The target is a multiubiquitin domain-containing protein from Propionibacteriales, and the sequence used here may be a single domain of it.

Target sequence: MITATTETQKGPKHEVNLDGDVQPWPNPTITVPEIRGLAGWGEDQPVVMVDLKTNDERDLREDEVIDLKPGRGFSKKVKFKRGAK

Starting binder, a nanobody (VHH): QVQLVESGGGLVQPGGSLRLSCAASGFTSNILLMAWFRQAPGKEREGVSWLISSVGSTTYVDSVKDRFTISRHNANNTVYLQMNMLKPEDTAIYYCAAKVQIRVGGIYVNYFYWGQGTQVTVSS

Predicted starting complex, target first:
């Protein structure tokens, strides 16, 4: 189950934050299909990049290659839904 | 419940090759990622290779790039690590890991599972 280690993982230089689920990633960049694949989101799921300090969101294009920088996270794009869960 | 079983470790001379296997069983959910990690004596466990199932993307730590290849055979939840041009520095216990998506109470949760490890020793 969960290991409680706080040690920095050796190997990959970068991390990707997937809706709060942080994991190592070896490349300085990532693509939207890769984000979905790592997160287990649906293939049609729109993805936003989140500035973790301000909570500002930016919609990502399908062909975008994103630089992994500190303070960036990724989430599913969620719209307002009335009467639905 | 997912179980991961590694095999293929052993003793090999420098410059030699080994192929590790990792069989996932008990799968009732989606495997998002299969990966190999290793831990040398007295060192922290480090990531070696990643394979993202949905896109087939493969990634390696720099120290093994061009020598190790991760692959998946017959799309059957078995992953391999082909290790070529082995060096004494590659001596470690190699662990298979999987990130698995499980549906719990109407939501999806991701878990990491670990195998028990297989010993690889590179020595003259």
């Amino acid at each position: 189950m969960i290991t409680a280690t706080t040690e920095t993982q050796k190997g990959p230089k970068h991390e990707v934050n997937l809706d709060g689920d942080v994991q190592p990633w070896p490349n300085p960049t990532i693509t939207v299909p890769e984000i979905r694949g790592l997160a287990g989101w649906g293939e049609d799921q729109p993805v936003v990049m989140v500035d973790l300090k301000t909570n500002d969101e930016r919609d990502l294009r399908e062909d975008e290659v994103i630089d992994l920088k500190p303070g960036r996270g990724f989430s599913k794009k969620v719209k307002f839904k009335r009467g639905a869960k | 419940q997912v179980q991961l079983v590694e095999s293929g470790g052993g003793l090999v001379q420098p410059g030699g090759s080994l192929r590790l296997s990792c069989a996932a069983s008990g799968f009732t959910s989606n495997i998002l990622l299969m990966a190999w990690f290793r831990q040398a004596p007295g060192k922290e466990r480090e990531g070696v290779s990643w394979l993202i199932s949905s896109v087939g993307s493969t990634t390696y730590v720099d120290s093994v790039k061009d020598r190790f290849t991760i692959s998946r055979h017959n799309a059957n939840n078995t992953v391999y690590l082909q290790m070529n041009m082995l060096k004494p520095e590659d001596t470690a216990i190699y662990y298979c890991a999987a990130k698995v998506q499980i549906r719990v109470g109407g939501i999806y949760v991701n878990y990491f599972y670990w195998g028990q490890g297989t010993q690889v020793t590179v020595s003259s």

The site spans a strand and the loop after it, from target D21 to P26, and a neighbouring helix, from P33 to A39, that leads into G40. It offers nonpolar patches, acidic side chains and exposed backbone. Residues are numbered sequentially along each chain, not by an antibody scheme.

All structures and binding outcomes here are computed predictions, not measurements. Each round mutates the incumbent, meaning the best design so far.

## Round 1: L33F

Binder L33, in CDR1, rests against target L38. What does L33F do to complex formation?

Prediction: Complex formation is expected to be about the same, and the starting design stays.

F33 reaches target Q23 as well as L38, but the binder shifts and its N110 loses a hydrogen bond to the backbone of target A39. The gain and loss may cancel.

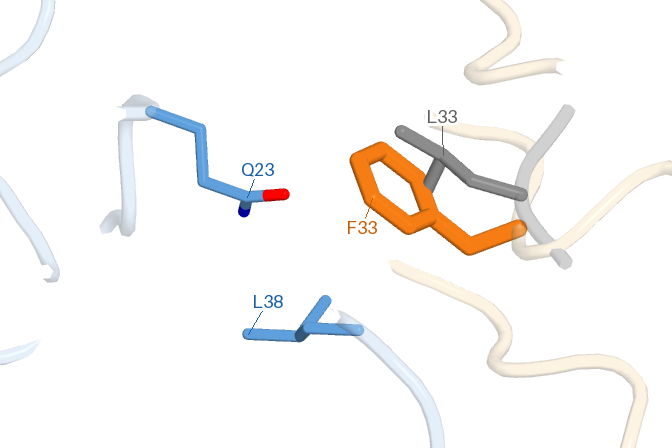
L33F beside target Q23 and L38, with the old side chain in gray, the new one in orange and target residues in blue. Throughout, dashed lines are the polar contacts of just the one model drawn; some don't hold up in repeat predictions, and the text doesn't count them.

## Round 2: S53N/I107G

Neither binder S53 in CDR2 nor I107 in CDR3 touches the target consistently. Which way does affinity move with S53N/I107G?

Prediction: Modelled affinity stays roughly put, and neither mutation is kept.

The new residues also make no lasting contact, which probably explains the indifference. The binder does shift, bringing its S57 to lie against target E34.

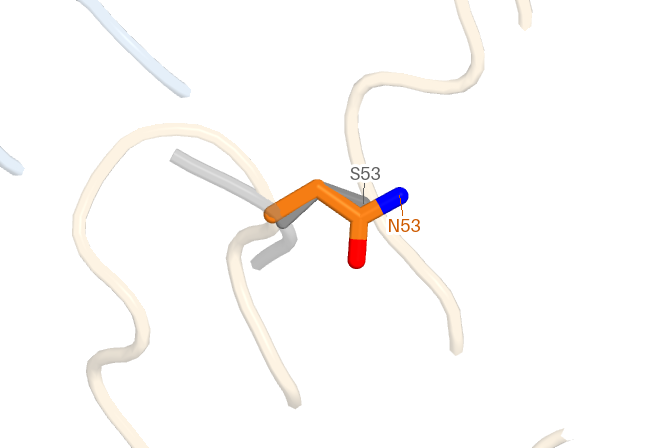
S53N, with no target residue near enough to draw.

## Round 3: F112W

Binder F112, in CDR3, has no stable partner on the target. Is it true that F112W would impair recognition?

Prediction: Not true; predicted recognition holds about steady, and the incumbent is unchanged.

The variant's placement on the target is uncertain, so contacts cannot explain this result.

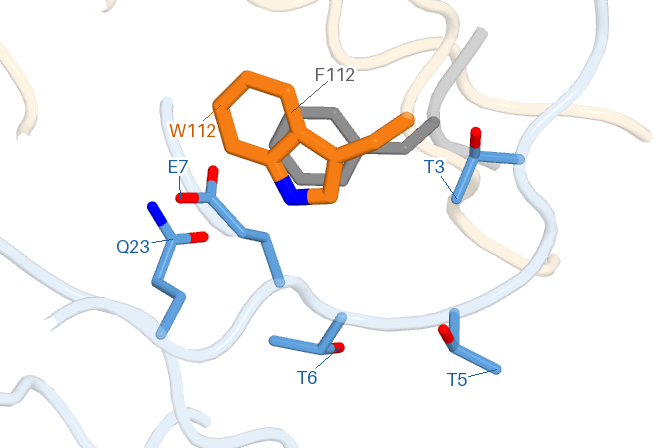
F112W with target T3, T5, T6, E7 and Q23.

## Round 4: L32F

Binder L32, in CDR1, lies against target G40, just past the helix. How does L32F affect complex formation?

Prediction: Complex formation is predicted to be disfavoured, so L32 stays.

No reliable bound arrangement emerges. Glycine has no side chain, so the leucine sits against backbone, where a rigid ring may fit less well.

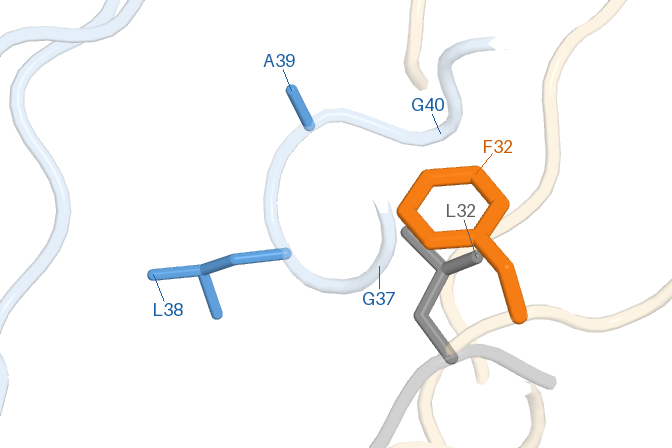
L32F near target G37, L38, A39 and G40.

## Round 5: I52T

Binder I52, in CDR2, nestles among target W25, E34, G37 and L38. In which direction does I52T move affinity?

Prediction: Computed affinity moves downward, and I52 is retained.

The variant cannot be placed with confidence. Threonine is branched like isoleucine but smaller and polar, so it probably fills this largely nonpolar hollow between strand and helix poorly.

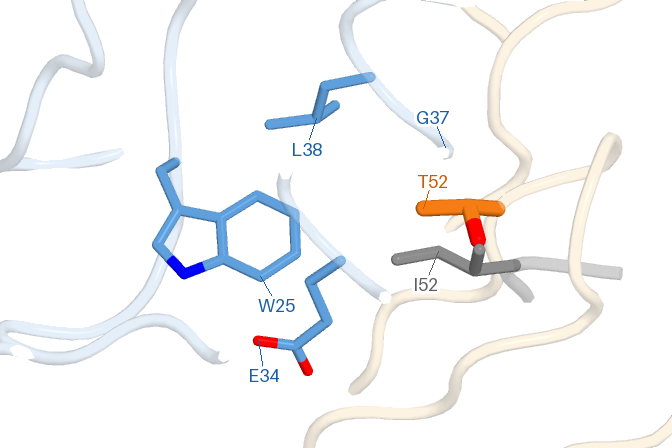
I52T among target W25, E34, G37 and L38.

## Round 6: V55I

Binder V55, in CDR2, touches target P33 at the start of the helix. True or false: V55I would impair recognition?

Prediction: False; recognition is predicted to improve, and V55I joins the incumbent.

I55 keeps the contact with target P33 and extends to E34. Its extra carbon likely covers more of the helix surface while preserving a branched, nonpolar shape.

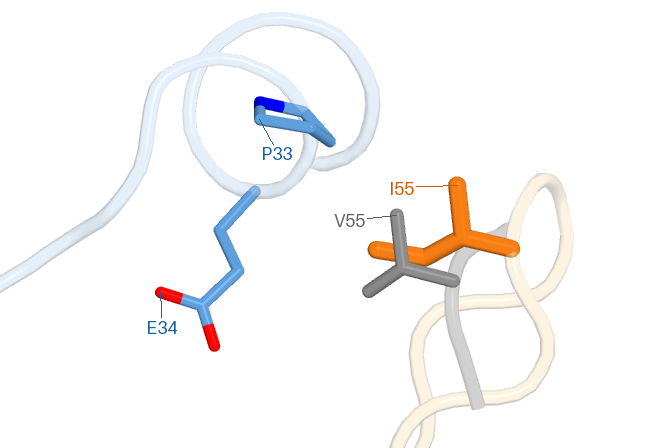
V55I beside target P33 and E34.

## Round 7: S57Y

Binder S57, in CDR2, hydrogen-bonds to target E34 in the starting design but only grazes it in the incumbent. What is the effect of S57Y on complex formation?

Prediction: Complex formation is expected to be disfavoured, and serine stays.

Y57 leans on target E34, and binder T59 gains a hydrogen bond to target N27. These added contacts do not explain the decline.

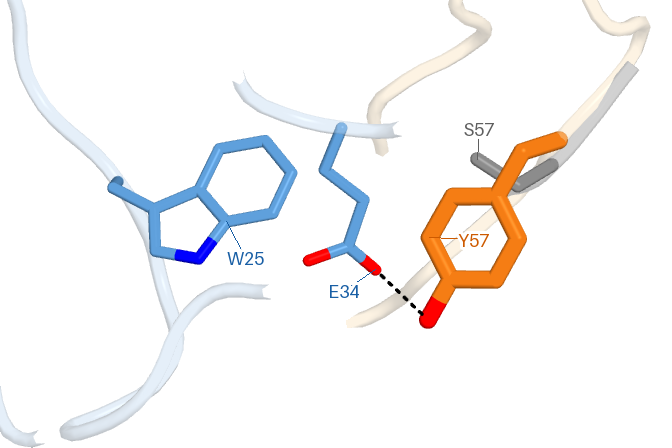
S57Y with target W25 and E34.

## Round 8: N110D/F112P

In CDR3, binder N110 hydrogen-bonds to the backbone of target A39, while F112 makes no persistent contact. Where does affinity go with N110D/F112P?

Prediction: Modelled affinity falls sharply, and both mutations are dropped.

There is no dependable model of this complex. Aspartate lacks asparagine's side-chain hydrogen-bond donor and adds negative charge, while proline could distort the loop. Either or both may be responsible.

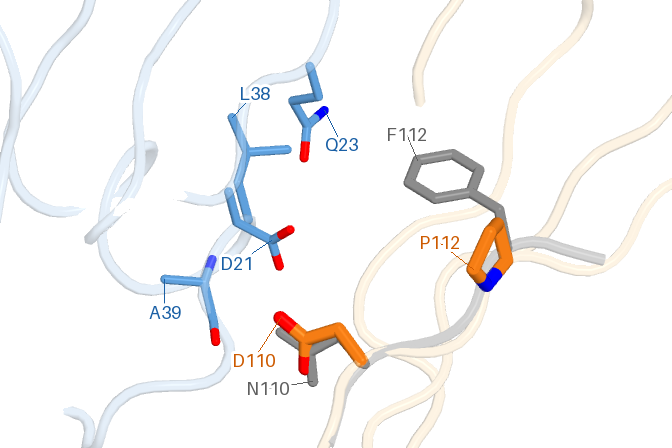
N110D/F112P laid onto the earlier design's pose, with target D21, Q23, L38 and A39.

## Round 9: I52F

Binder I52 still sits between target W25 on the strand and E34, G37 and L38 on the helix. Would I52F impair recognition?

Prediction: Yes; predicted recognition is severely impaired, and the incumbent stands.

The bound geometry is uncertain, but the ring is plausibly too bulky. Together with I52T, this suggests that the hollow selects for size and shape as well as nonpolar character.

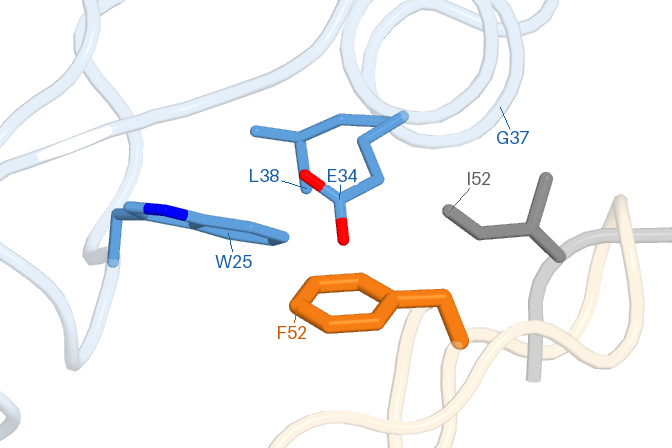
I52F among target W25, E34, G37 and L38.

## Round 10: T59L

Binder T59, in CDR2, contacts target W25 and P26. What happens to complex formation with T59L?

Prediction: Complex formation is predicted to be favoured, and T59L is carried forward alongside V55I.

L59 has the same partners. A wholly nonpolar side chain may suit the tryptophan and proline rings better than one bearing a hydroxyl.

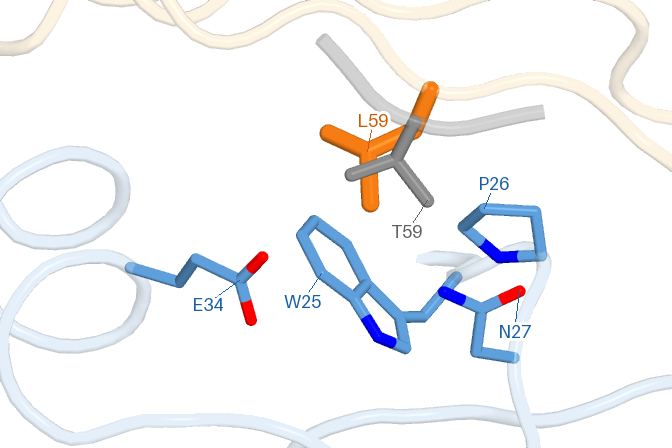
T59L near target W25, P26, N27 and E34.

## Round 11: L32I/W50S

Binder L32 meets target G40, and binder W50, in CDR2, lies against target P24 and P26. Which way does L32I/W50S send affinity?

Prediction: Computed affinity goes steeply downward, so neither mutation is adopted.

The variant has no clear position on the target. Serine removes a broad aromatic face suited to prolines, and isoleucine moves a branch point beside the target backbone. Their effects cannot be separated here.

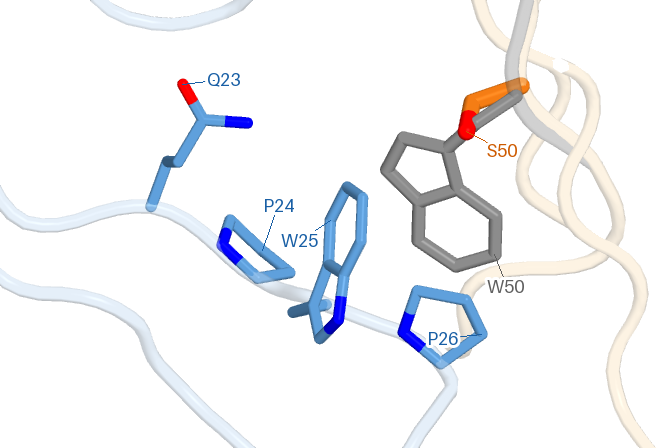
W50S, with the variant laid onto the earlier design's pose, beside target Q23, P24, W25 and P26.

## Round 12: Q101L

Binder Q101, in CDR3, touches target G40 and hydrogen-bonds to its backbone. Is it true that Q101L would impair recognition?

Prediction: True; recognition is expected to suffer greatly, and Q101 remains.

The new contacts cannot be read reliably. Leucine's side chain cannot hydrogen-bond, so the likely cost is a lost polar anchor at the end of the helix.

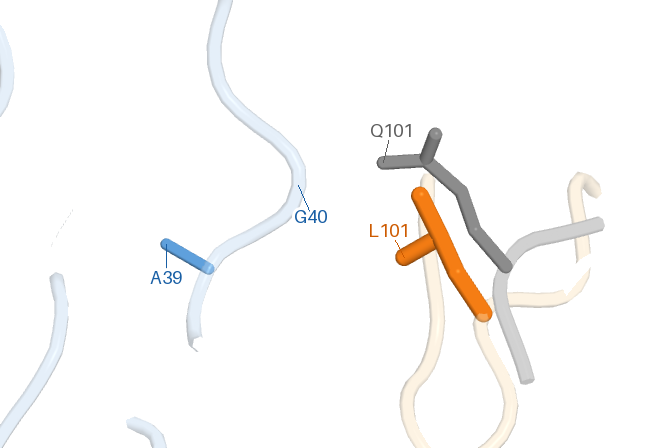
Q101L beside target A39 and G40.

## Round 13: L33F/F112W

Binder L33 rests on target L38, and binder F112 now just brushes target Q23. How does complex formation respond to L33F/F112W?

Prediction: Complex formation is predicted to be strongly favoured, and both mutations join V55I/T59L in the incumbent.

F33 and W112 both press against target Q23, and F33 keeps the contact with L38. Binder K99 regains the salt bridge to target D21 seen in the starting design, while losing its hydrogen bond to the L38 backbone.

Each mutation alone makes little difference to the starting design, so the rings may cooperate around Q23. The presence of I55 and L59 could also contribute.

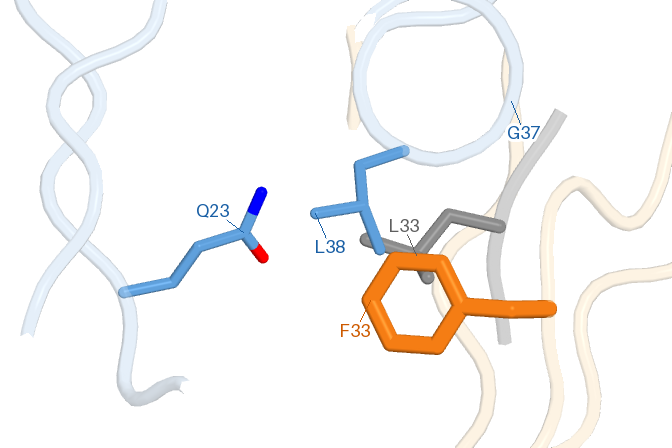
L33F with target Q23, G37 and L38.

## Round 14: L59T/Y108N

Binder L59 covers target W25 and P26, whereas binder Y108, in CDR3, has no regular contact. In which direction does affinity move with L59T/Y108N?

Prediction: Modelled affinity hardly moves, and the incumbent keeps L59 and Y108.

T59 holds the same partners, and binder W50 gains contact with target W25. Leucine's earlier advantage may depend on the surrounding residues, or Y108N may offset its loss.

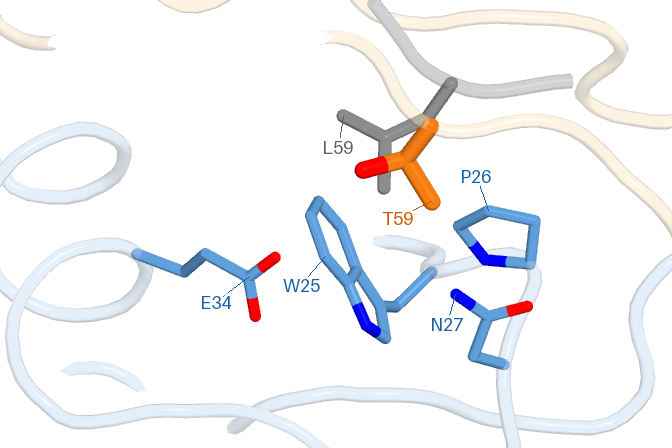
L59T near target W25, P26, N27 and E34.

## Round 15: K99N

Binder K99, in CDR3, forms a salt bridge with target D21 and a hydrogen bond with Q23. True or false: K99N would impair recognition?

Prediction: True; predicted recognition is far poorer, so lysine stays.

No trustworthy bound structure results. Asparagine is neutral, which rules out the salt bridge, and it is probably too short to reach the same partners.

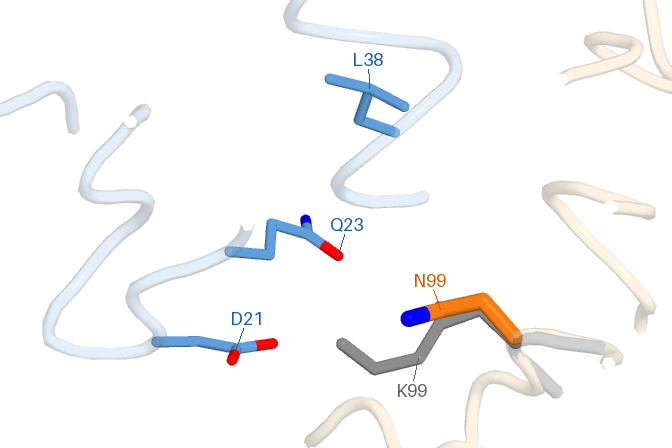
K99N laid onto the earlier design's pose, with target D21, Q23 and L38.

## Round 16: L32R

Binder L32 still lies against target G40. What does L32R mean for complex formation?

Prediction: Complex formation is expected to be strongly disfavoured, and the incumbent holds.

How this variant would sit is unclear. A long, charged side chain is probably costly to bury where leucine fits against backbone.

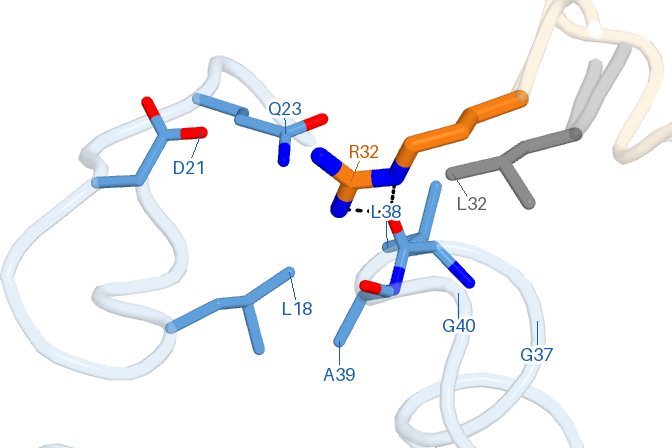
L32R with target residues including D21, Q23, L38 and G40.

## Round 17: I55R

Binder I55 sits against target P33 and E34. Where does I55R take affinity?

Prediction: Computed affinity drops a long way, and I55 is kept.

Arginine could in principle pair with E34, but no reliable complex supports that. Valine, isoleucine and arginine together suggest that this position rewards compact nonpolar packing.

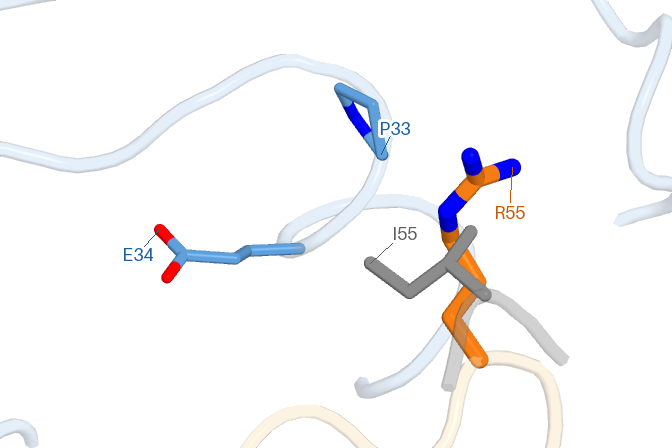
I55R beside target P33 and E34.

## Round 18: L32P

Binder L32 provides the CDR1 contact with target G40. Would L32P impair recognition?

Prediction: Yes; recognition is predicted to be much worse, and leucine remains.

The binding arrangement is unresolved. Proline shortens the side chain's reach and may bend CDR1. Like the other replacements here, it probably fails to reproduce leucine's fit.

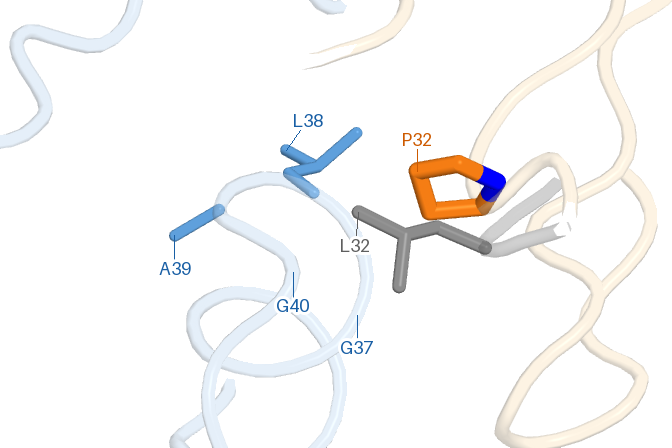
L32P near target G37, L38, A39 and G40.

## The resulting design

The best design overall comes from round 13. It carries L33F/V55I/T59L/F112W, has a confidently modelled interface, and is predicted to bind far better than the starting nanobody.

Final sequence: QVQLVESGGGLVQPGGSLRLSCAASGFTSNILFMAWFRQAPGKEREGVSWLISSIGSTLYVDSVKDRFTISRHNANNTVYLQMNMLKPEDTAIYYCAAKVQIRVGGIYVNYWYWGQGTQVTVSS

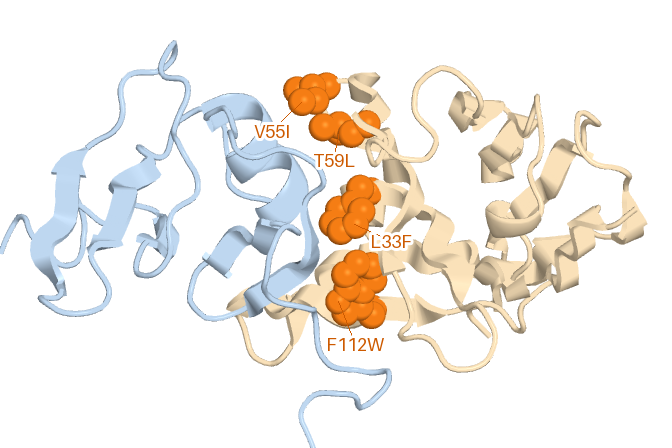
The whole final complex, with the target in pale blue, the binder in pale orange and side chains that differ from the start as orange spheres.

## What this target wants

The predictions favour closely fitted aliphatic side chains along the target helix: binder L32 against G40, I52 between the helix and W25, and I55 over P33 and E34.

Along the strand, they favour the binder's aromatic pair F33 and W112 together around target Q23. Binder W50 covers target P24 and P26, though it is never mutated alone. Leucine at binder position 59 suits target W25 and P26, but threonine may also serve. The final model adds framework contacts that no round tests: binder F37 against target P24, and a salt bridge from binder E46 to target K13.

The predictions also favour keeping the polar anchors of CDR3. Binder K99 supplies a long, positive side chain for target D21 and Q23, and the amides of Q101 and N110 bond to the backbone of target G40 and A39 respectively. The case for N110 is less certain because it rests on a double mutation.

In the binder, the predictions argue against phenylalanine, arginine or proline at 32, threonine or phenylalanine at 52, arginine at 55 and tyrosine at 57. They also argue against N110D/F112P and L32I/W50S, and against removing the charge at 99 or the amide at 101.